Engineer: The target is a DUF4087 domain-containing protein from Alphaproteobacteria: MPGLSILFFLLASPLETRCGWLDNPSPANWWLTDRDGEWVLMLQGAHDRNGFIDAPWDTGAGDWVETNGSYGYGCGCFIGSVDPATGWATSVIRVQPLPLAQCRQDPALPPR

The starting binder is a nanobody, numbered sequentially along its chain: EVQLVESGGGLVQAGGSLRLSCVASGIILGRNIIAWYRQPPGNERDWVATIFRTTLLYADSVKGRFTVSRDNAKNTLYLQMNSLEPEDTATYYCWDENNYIWGQGTLVTVSS

This is the structural model for those sequences.
Amino acid sequence: MPGLSILFFLLASPLETRCGWLDNPSPANWWLTDRDGEWVLMLQGAHDRNGFIDAPWDTGAGDWVETNGSYGYGCGCFIGSVDPATGWATSVIRVQPLPLAQCRQDPALPPR
Amino acid sequence: EVQLVESGGGLVQAGGSLRLSCVASGIILGRNIIAWYRQPPGNERDWVATIFRTTLLYADSVKGRFTVSRDNAKNTLYLQMNSLEPEDTATYYCWDENNYIWGQGTLVTVSS
Repeated sequence: MPGLSILFFLLASPLETRCGWLDNPSPANWWLTDRDGEWVLMLQGAHDRNGFIDAPWDTGAGDWVETNGSYGYGCGCFIGSVDPATGWATSVIRVQPLPLAQCRQDPALPPR
Repeated sequence: EVQLVESGGGLVQAGGSLRLSCVASGIILGRNIIAWYRQPPGNERDWVATIFRTTLLYADSVKGRFTVSRDNAKNTLYLQMNSLEPEDTATYYCWDENNYIWGQGTLVTVSS
């Protein structure tokens, strides 16, 4: 019974779509805020790889609000998985930008 | 109203130590992604360190010398700075990544 088989089962978290505020307020810092909280996609200085850097973004880039030079926030989804204990996304397969209205109209999200 | 107030800056000799504080009101620091930045005279703001839940991240220039900690009961973030060098001279800012709020800053001057 090889231990490698156990590792594959531990990594088989279901893929899900999480939608909300897509934040990039400063260089190399990205996360998504949905109804369940903040899910970190990238933090400056972190060595973890979840696929976010190379993940494709769907067409129709979505609206962007600049809060710090070109950095700021938009609305979007990511497809992947998360670890609720750490607040990190553990896989990021794709990013889907959305119009700001979708997040602004969602009562489960903090207002912006 | 969300506020971040830094304190603890001052004049210190090279090789010395200093501890900065960032007291928050209107937010719970323990949930947010909070960072220290610094702005040397005549230069742009540089990232120093970030705390998010149990994740602690440091810029290469300060690793081993600076330590971030949080006292959740006092809603206060600390930056312990050891082995200070003249190049550490800057105004130090506390930054709430989630709310896009800067503190007013506290000046640190390291004399040779």

How does it sit?

Analyst: All structures and binding outcomes here are computed, not measured. In the binder's CDR1, Ile33 rests on the target's Trp31 and Leu43, while framework Trp47 lies against Gln44 and Gly45. CDR2 reaches target residues including Val40, Ala46, Pro84 and Trp88, and CDR3 meets Asp23, Pro25, Ser26, Trp31 and Thr67. Each step is compared with the template, the best design so far.

Engineer: Does the binder bind better with R53F and L57K in CDR2?

Analyst: No, it is predicted to bind far worse. Arg53 hydrogen-bonds to the backbone of target Pro84, and Leu57 nestles against target Leu43 and Ala46. The variant has no reliable placement, and either the lost donor or a charge beside nonpolar residues could be responsible.

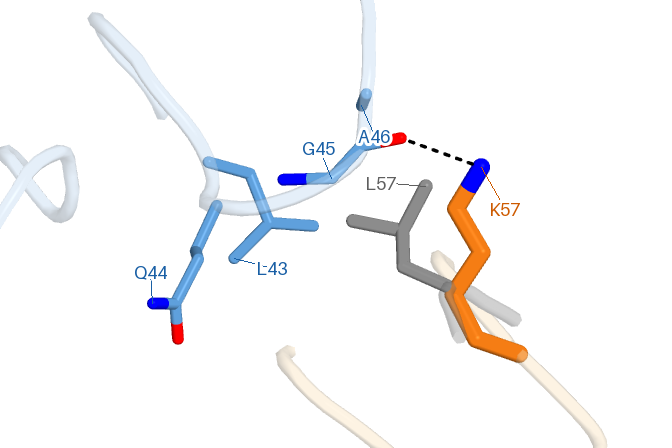
L57K beside target Leu43 and Ala46, with the old side chain gray, the new one orange and target residues blue. These views use one predicted model apiece and draw its polar contacts as dashes; a bond that most other predictions lack is treated as absent in the text.

Engineer: If I33V and Y100D were the only differences, would binding stay the same?

Analyst: No, predicted binding drops sharply, and the pose becomes uncertain. Valine shortens Ile33's reach toward target Trp31 and Leu43. In CDR3, Tyr100 hydrogen-bonds to target Asp23 and leans on Pro25 and Thr67, so aspartate might bring acid against acid. The two effects can't be separated.

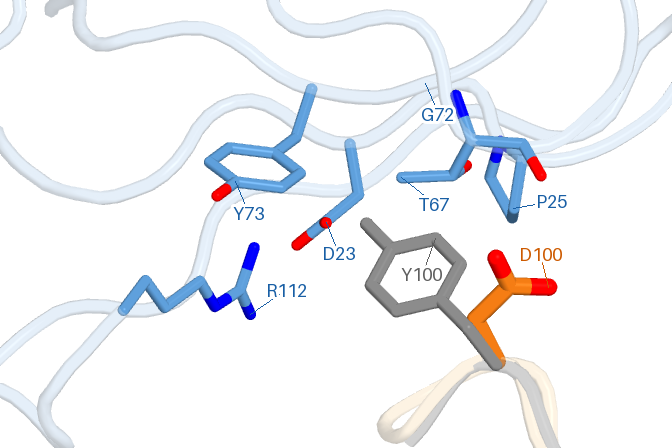
Y100D near target Asp23, Pro25 and Thr67, with the variant laid onto the earlier pose.

Engineer: Do T55Q and Y100M make a better binder?

Analyst: No, a much worse one in the model, with no dependable pose. Thr55 in CDR2 touches and hydrogen-bonds to target Trp88. Glutamine may be too long for that geometry, and methionine lacks Tyr100's hydroxyl.

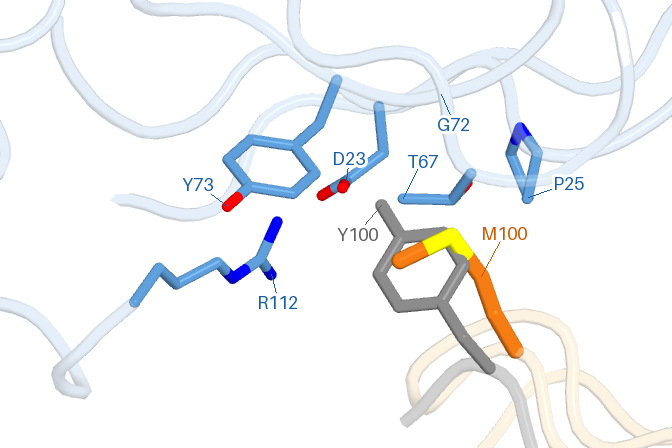
Y100M near target Asp23, Pro25 and Thr67.

Engineer: What do R53K and E97D do to affinity?

Analyst: They greatly reduce predicted affinity, leaving the docking unresolved. Glu97 in CDR3 hydrogen-bonds to target Ser26 and lies on Pro25 and Trp31. Both substitutions preserve charge, so reach or shape probably matters in at least one place.

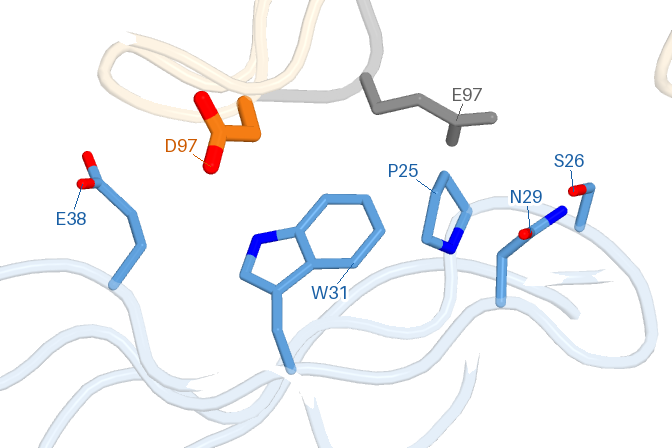
E97D near target Pro25, Ser26 and Trp31.

Engineer: Which way, if any, do G30S and E97M move binding?

Analyst: Strongly upward in the prediction, making this the template. Position 30 in CDR1 has no lasting contact before or after. Met97 gives up the Ser26 bond and lies against target Asn29 and Trp31, while binder Trp95 gains contact with Ser26. A flexible nonpolar chain plausibly suits the tryptophan better than an acid, though Ser30 may contribute indirectly.

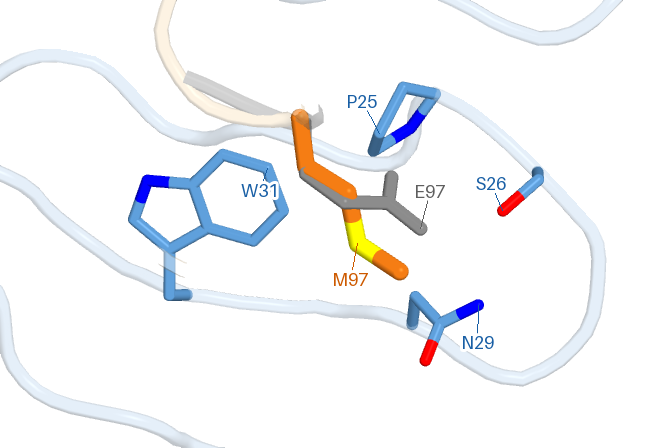
E97M beside target Ser26, Asn29 and Trp31.

Engineer: Does it bind better with M97Y?

Analyst: No, far worse by prediction. Tyr97 keeps target Trp31 but trades Asn29 for Pro25, and binder Trp95 loses Ser26. Binder Asn98 gains a hydrogen bond to target Glu38, apparently too little compensation. The rigid ring may unsettle the loop.

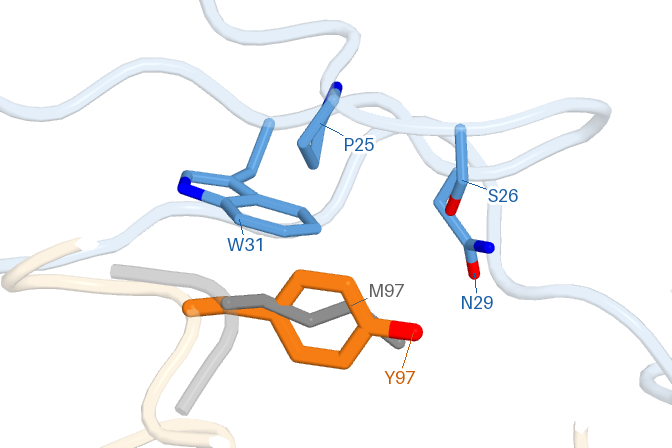
M97Y beside target Pro25, Asn29 and Trp31.

Engineer: Would binding stay the same with W95K alone?

Analyst: No, it is expected to fall steeply. Trp95 in CDR3 covers target Pro25 and Ser26, which lysine only grazes, although the Asn98 bond to Glu38 appears again. Proline stacks well on aromatic rings, so the broad indole is probably missed.

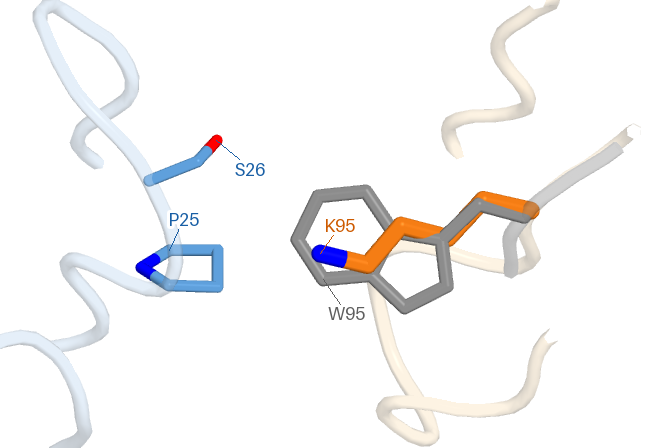
W95K beside target Pro25 and Ser26.

Engineer: Do F52L, T55M and N98V improve the binder?

Analyst: No, the prediction is much worse, without a trustworthy pose. They remove the CDR2 ring lying on target Val40 and Gly87, the hydroxyl bonded to Trp88, and a CDR3 amide skimming Trp31 and Glu38. None can be singled out.

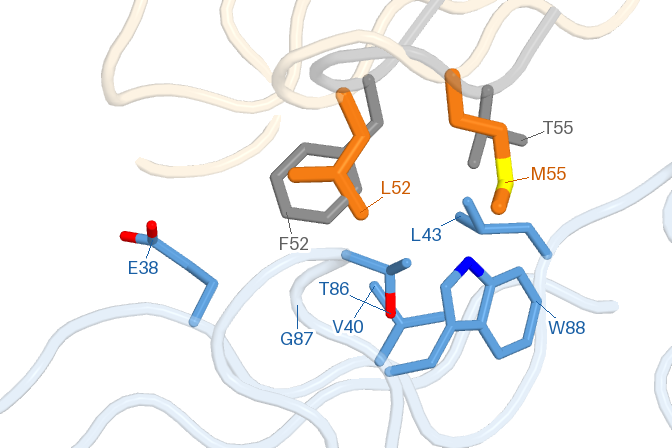
F52L and T55M near target Val40, Gly87 and Trp88.

Engineer: What does R53I do to affinity?

Analyst: It cuts predicted affinity heavily. Isoleucine cannot make arginine's bond to the target's Pro84 backbone and only brushes Ala85, Thr86 and Gly87. This loop seems to favor a long hydrogen-bond donor.

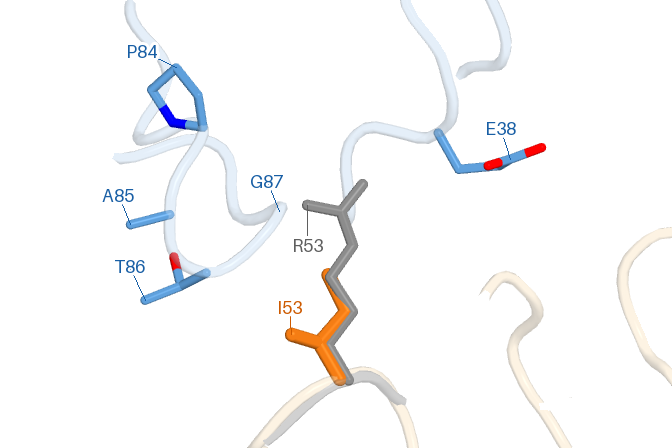
R53I beside target Pro84, Ala85, Thr86 and Gly87.

Engineer: In what direction do L57M, W95L and M97V move binding?

Analyst: Far downward in the model, which finds no convincing pose. The originals cover target Leu43 and Ala46, Pro25 and Ser26, and Asn29 and Trp31, respectively. All the replacements are hydrophobic, suggesting that shape matters too at one or more of these sites.

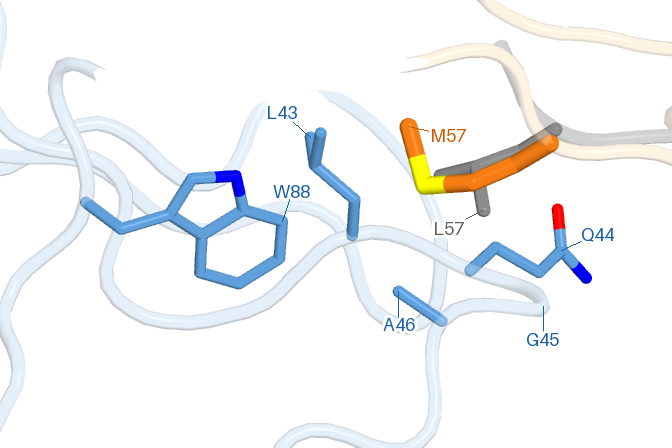
L57M near target Leu43 and Ala46.

Engineer: Does it bind better with N98T?

Analyst: Yes, predicted binding is better, and this becomes the template. Asn98 hardly reaches target Trp31 and Glu38, whereas Thr98 sits against Glu38, as binder Ile33 now does too. The compact, branched side chain may fit that strand more snugly.

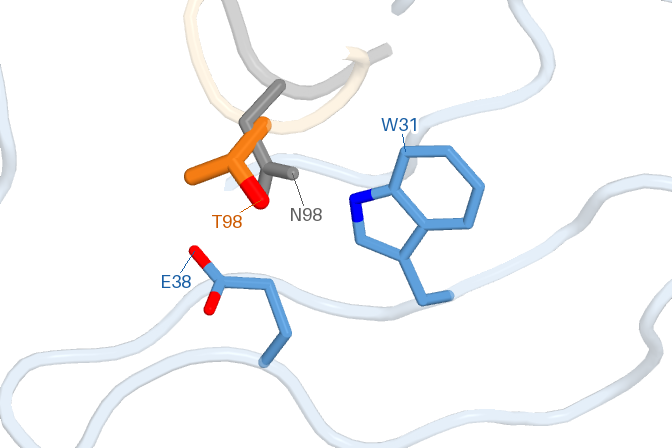
N98T beside target Trp31 and Glu38.

Engineer: With only Y100K changed, would binding hold steady?

Analyst: No, the model shows a large decrease. Tyr100 bonds to target Asp23 and the Gly72 backbone while resting on Asp23, Pro25 and Thr67. Lysine forms a salt bridge with Asp23 but approaches the target's positive Arg112, and binder Ile33 loses Glu38. The charge pair apparently cannot replace the ring and hydroxyl.

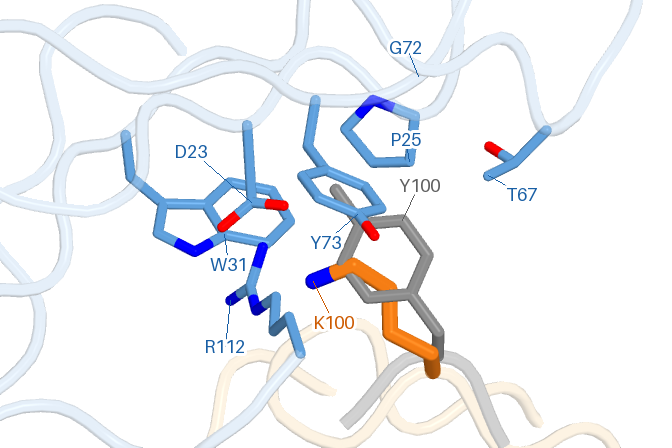
Y100K among target Asp23, Pro25, Gly72 and Arg112.

Engineer: Do L29I, F52Y and T54E make a better binder?

Analyst: Yes, they do in the prediction, giving a new template. Position 29 in CDR1 and position 54 in CDR2 make no persistent contact either way. Tyr52 keeps the ring on target Val40 and Gly87 and adds hydrogen bonds to the backbones of Glu38 and Gly87. That is the likeliest explanation, though no variant isolates it.

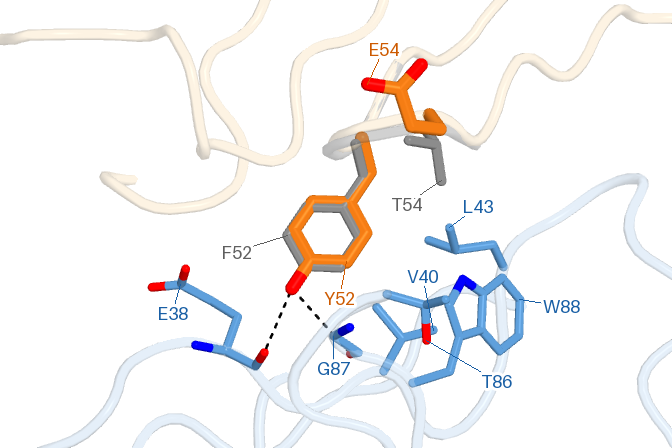
F52Y and T54E near target Glu38, Val40 and Gly87.

Engineer: What does Y100V do to affinity?

Analyst: It lowers predicted affinity a great deal. Tyr100 by now also touches target Tyr73, while valine retains only a faint contact with Thr67. It appears too short for the site and cannot supply the hydrogen bonds.

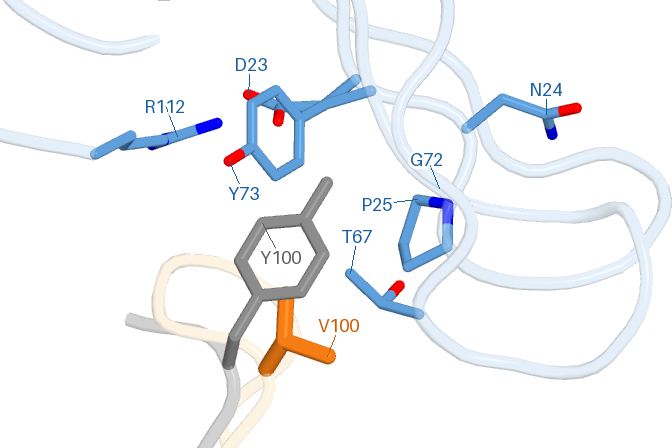
Y100V near target Asp23, Thr67 and Tyr73.

Engineer: Which way does Y100F move binding?

Analyst: Sharply downward, as modelled. Phenylalanine lies against target Pro25 and Arg112, without the bonds to Asp23 and Gly72. Since only the hydroxyl is removed, that group probably anchors the ring.

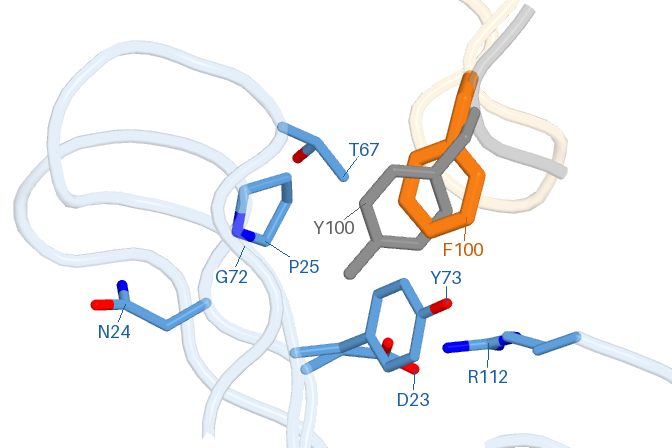
Y100F among target Asp23, Pro25, Gly72 and Arg112.

Engineer: Does it bind better with R53G?

Analyst: No, the computed binding is far worse. Arg53 bonds to the target's Pro84 backbone and lies along Thr86, while glycine keeps no stable contact. As with isoleucine, arginine's reach and donor groups seem to be missed.

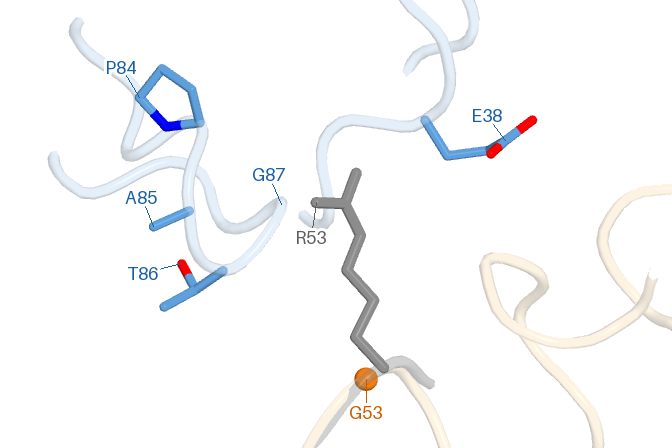
R53G near target Pro84 and Thr86.

Engineer: Would binding be unchanged with M97Y and Y100P?

Analyst: No, a major loss is predicted. Tyr97 again swaps target Asn29 for Pro25, and Pro100 loses its hold on the target. Binder Trp95 leaves Pro25 and Ser26, and framework Tyr37 loses its hydrogen bond to Ser26, though Thr55 gains packing on Trp88. The disturbance appears to spread beyond the substituted positions.

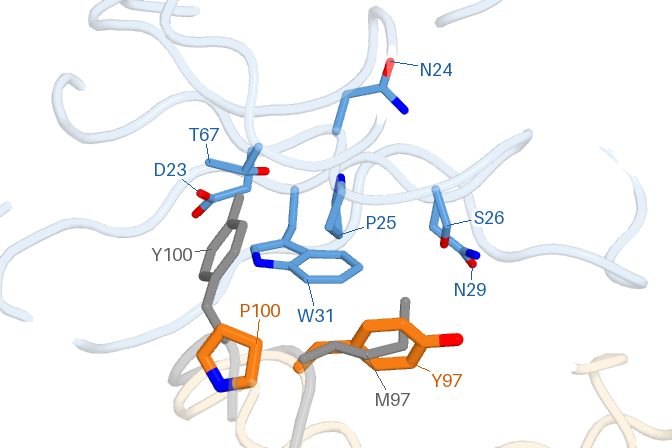
Y100P and M97Y near target Asp23, Pro25, Asn29 and Trp31.

Engineer: Do R31E, W95Y and Y100K improve the binder?

Analyst: No, they are expected to make it much worse. Binder position 31 in CDR1 only skims target Glu38 with either charge. Tyr95 scarcely reaches Pro25, where tryptophan covers both Pro25 and Ser26. Lys100 again pairs with Asp23 near Arg112, and Ile33 loses Glu38. Y100K is damaging alone, so the others' share is unclear.

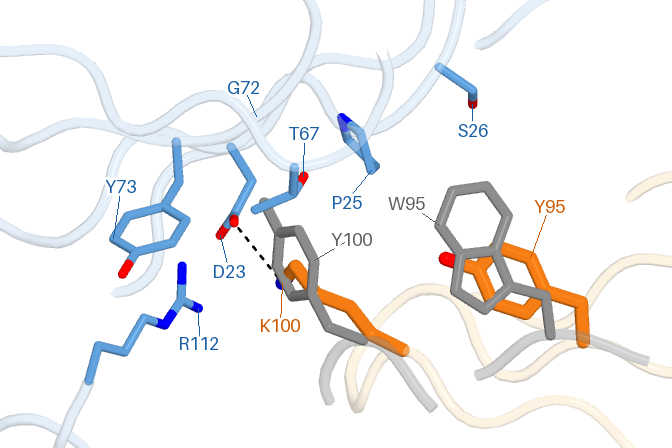
Y100K and W95Y near target Asp23, Pro25, Ser26 and Arg112.

Engineer: What does L57S do to affinity?

Analyst: It reduces predicted affinity. Serine bonds to the target's Gln44 backbone and touches Gly45 and Ala46, but leucine's contact with Leu43 goes, as does binder Tyr52's bond to Gly87. Nonpolar coverage seems worth more here than the new hydrogen bond.

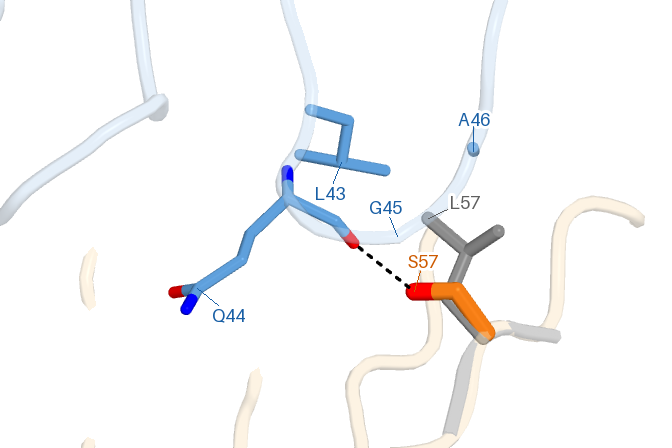
L57S beside target Leu43, Gln44, Gly45 and Ala46.

Engineer: Which design is best overall?

Analyst: The one carrying L29I, G30S, F52Y, T54E, E97M and N98T. It has a confidently modelled interface and is predicted to bind far better than the start: EVQLVESGGGLVQAGGSLRLSCVASGIIISRNIIAWYRQPPGNERDWVATIYRETLLYADSVKGRFTVSRDNAKNTLYLQMNSLEPEDTATYYCWDMTNYIWGQGTLVTVSS

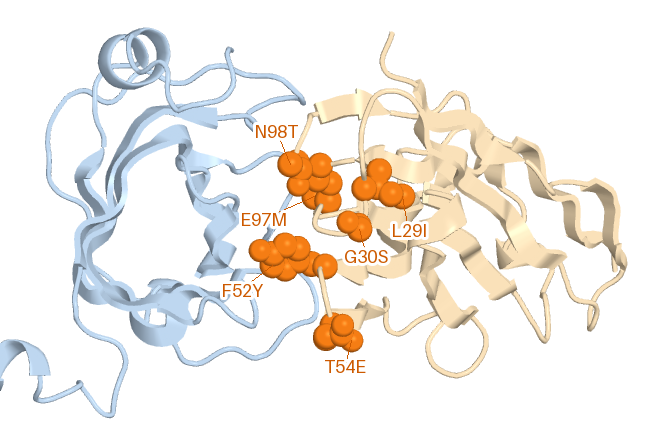
The final complex, with the target pale blue, the binder pale orange and side chains that differ from the start as orange spheres.

Engineer: So what does this target want from a binder?

Analyst: In CDR3, the predictions favor Tyr100, with its ring on target Pro25 and its hydroxyl serving Asp23 and Gly72. They also favor broad Trp95 over Pro25 and Ser26, flexible Met97 against Asn29 and Trp31, and compact Thr98 at Glu38.

In CDR2, they favor Arg53 reaching the target's Pro84 backbone, nonpolar Leu57 on Leu43 and Ala46, and probably Tyr52 for packing and backbone bonds around Gly87. Binder Ile33, Tyr37, Trp47 and Thr55 complete the interface, though none is varied alone.

They argue against removing the hydroxyl at 100, shortening 53, and placing lysine at 95 or tyrosine at 97. A new salt bridge or hydrogen bond is not expected to help here when it costs well-fitted packing.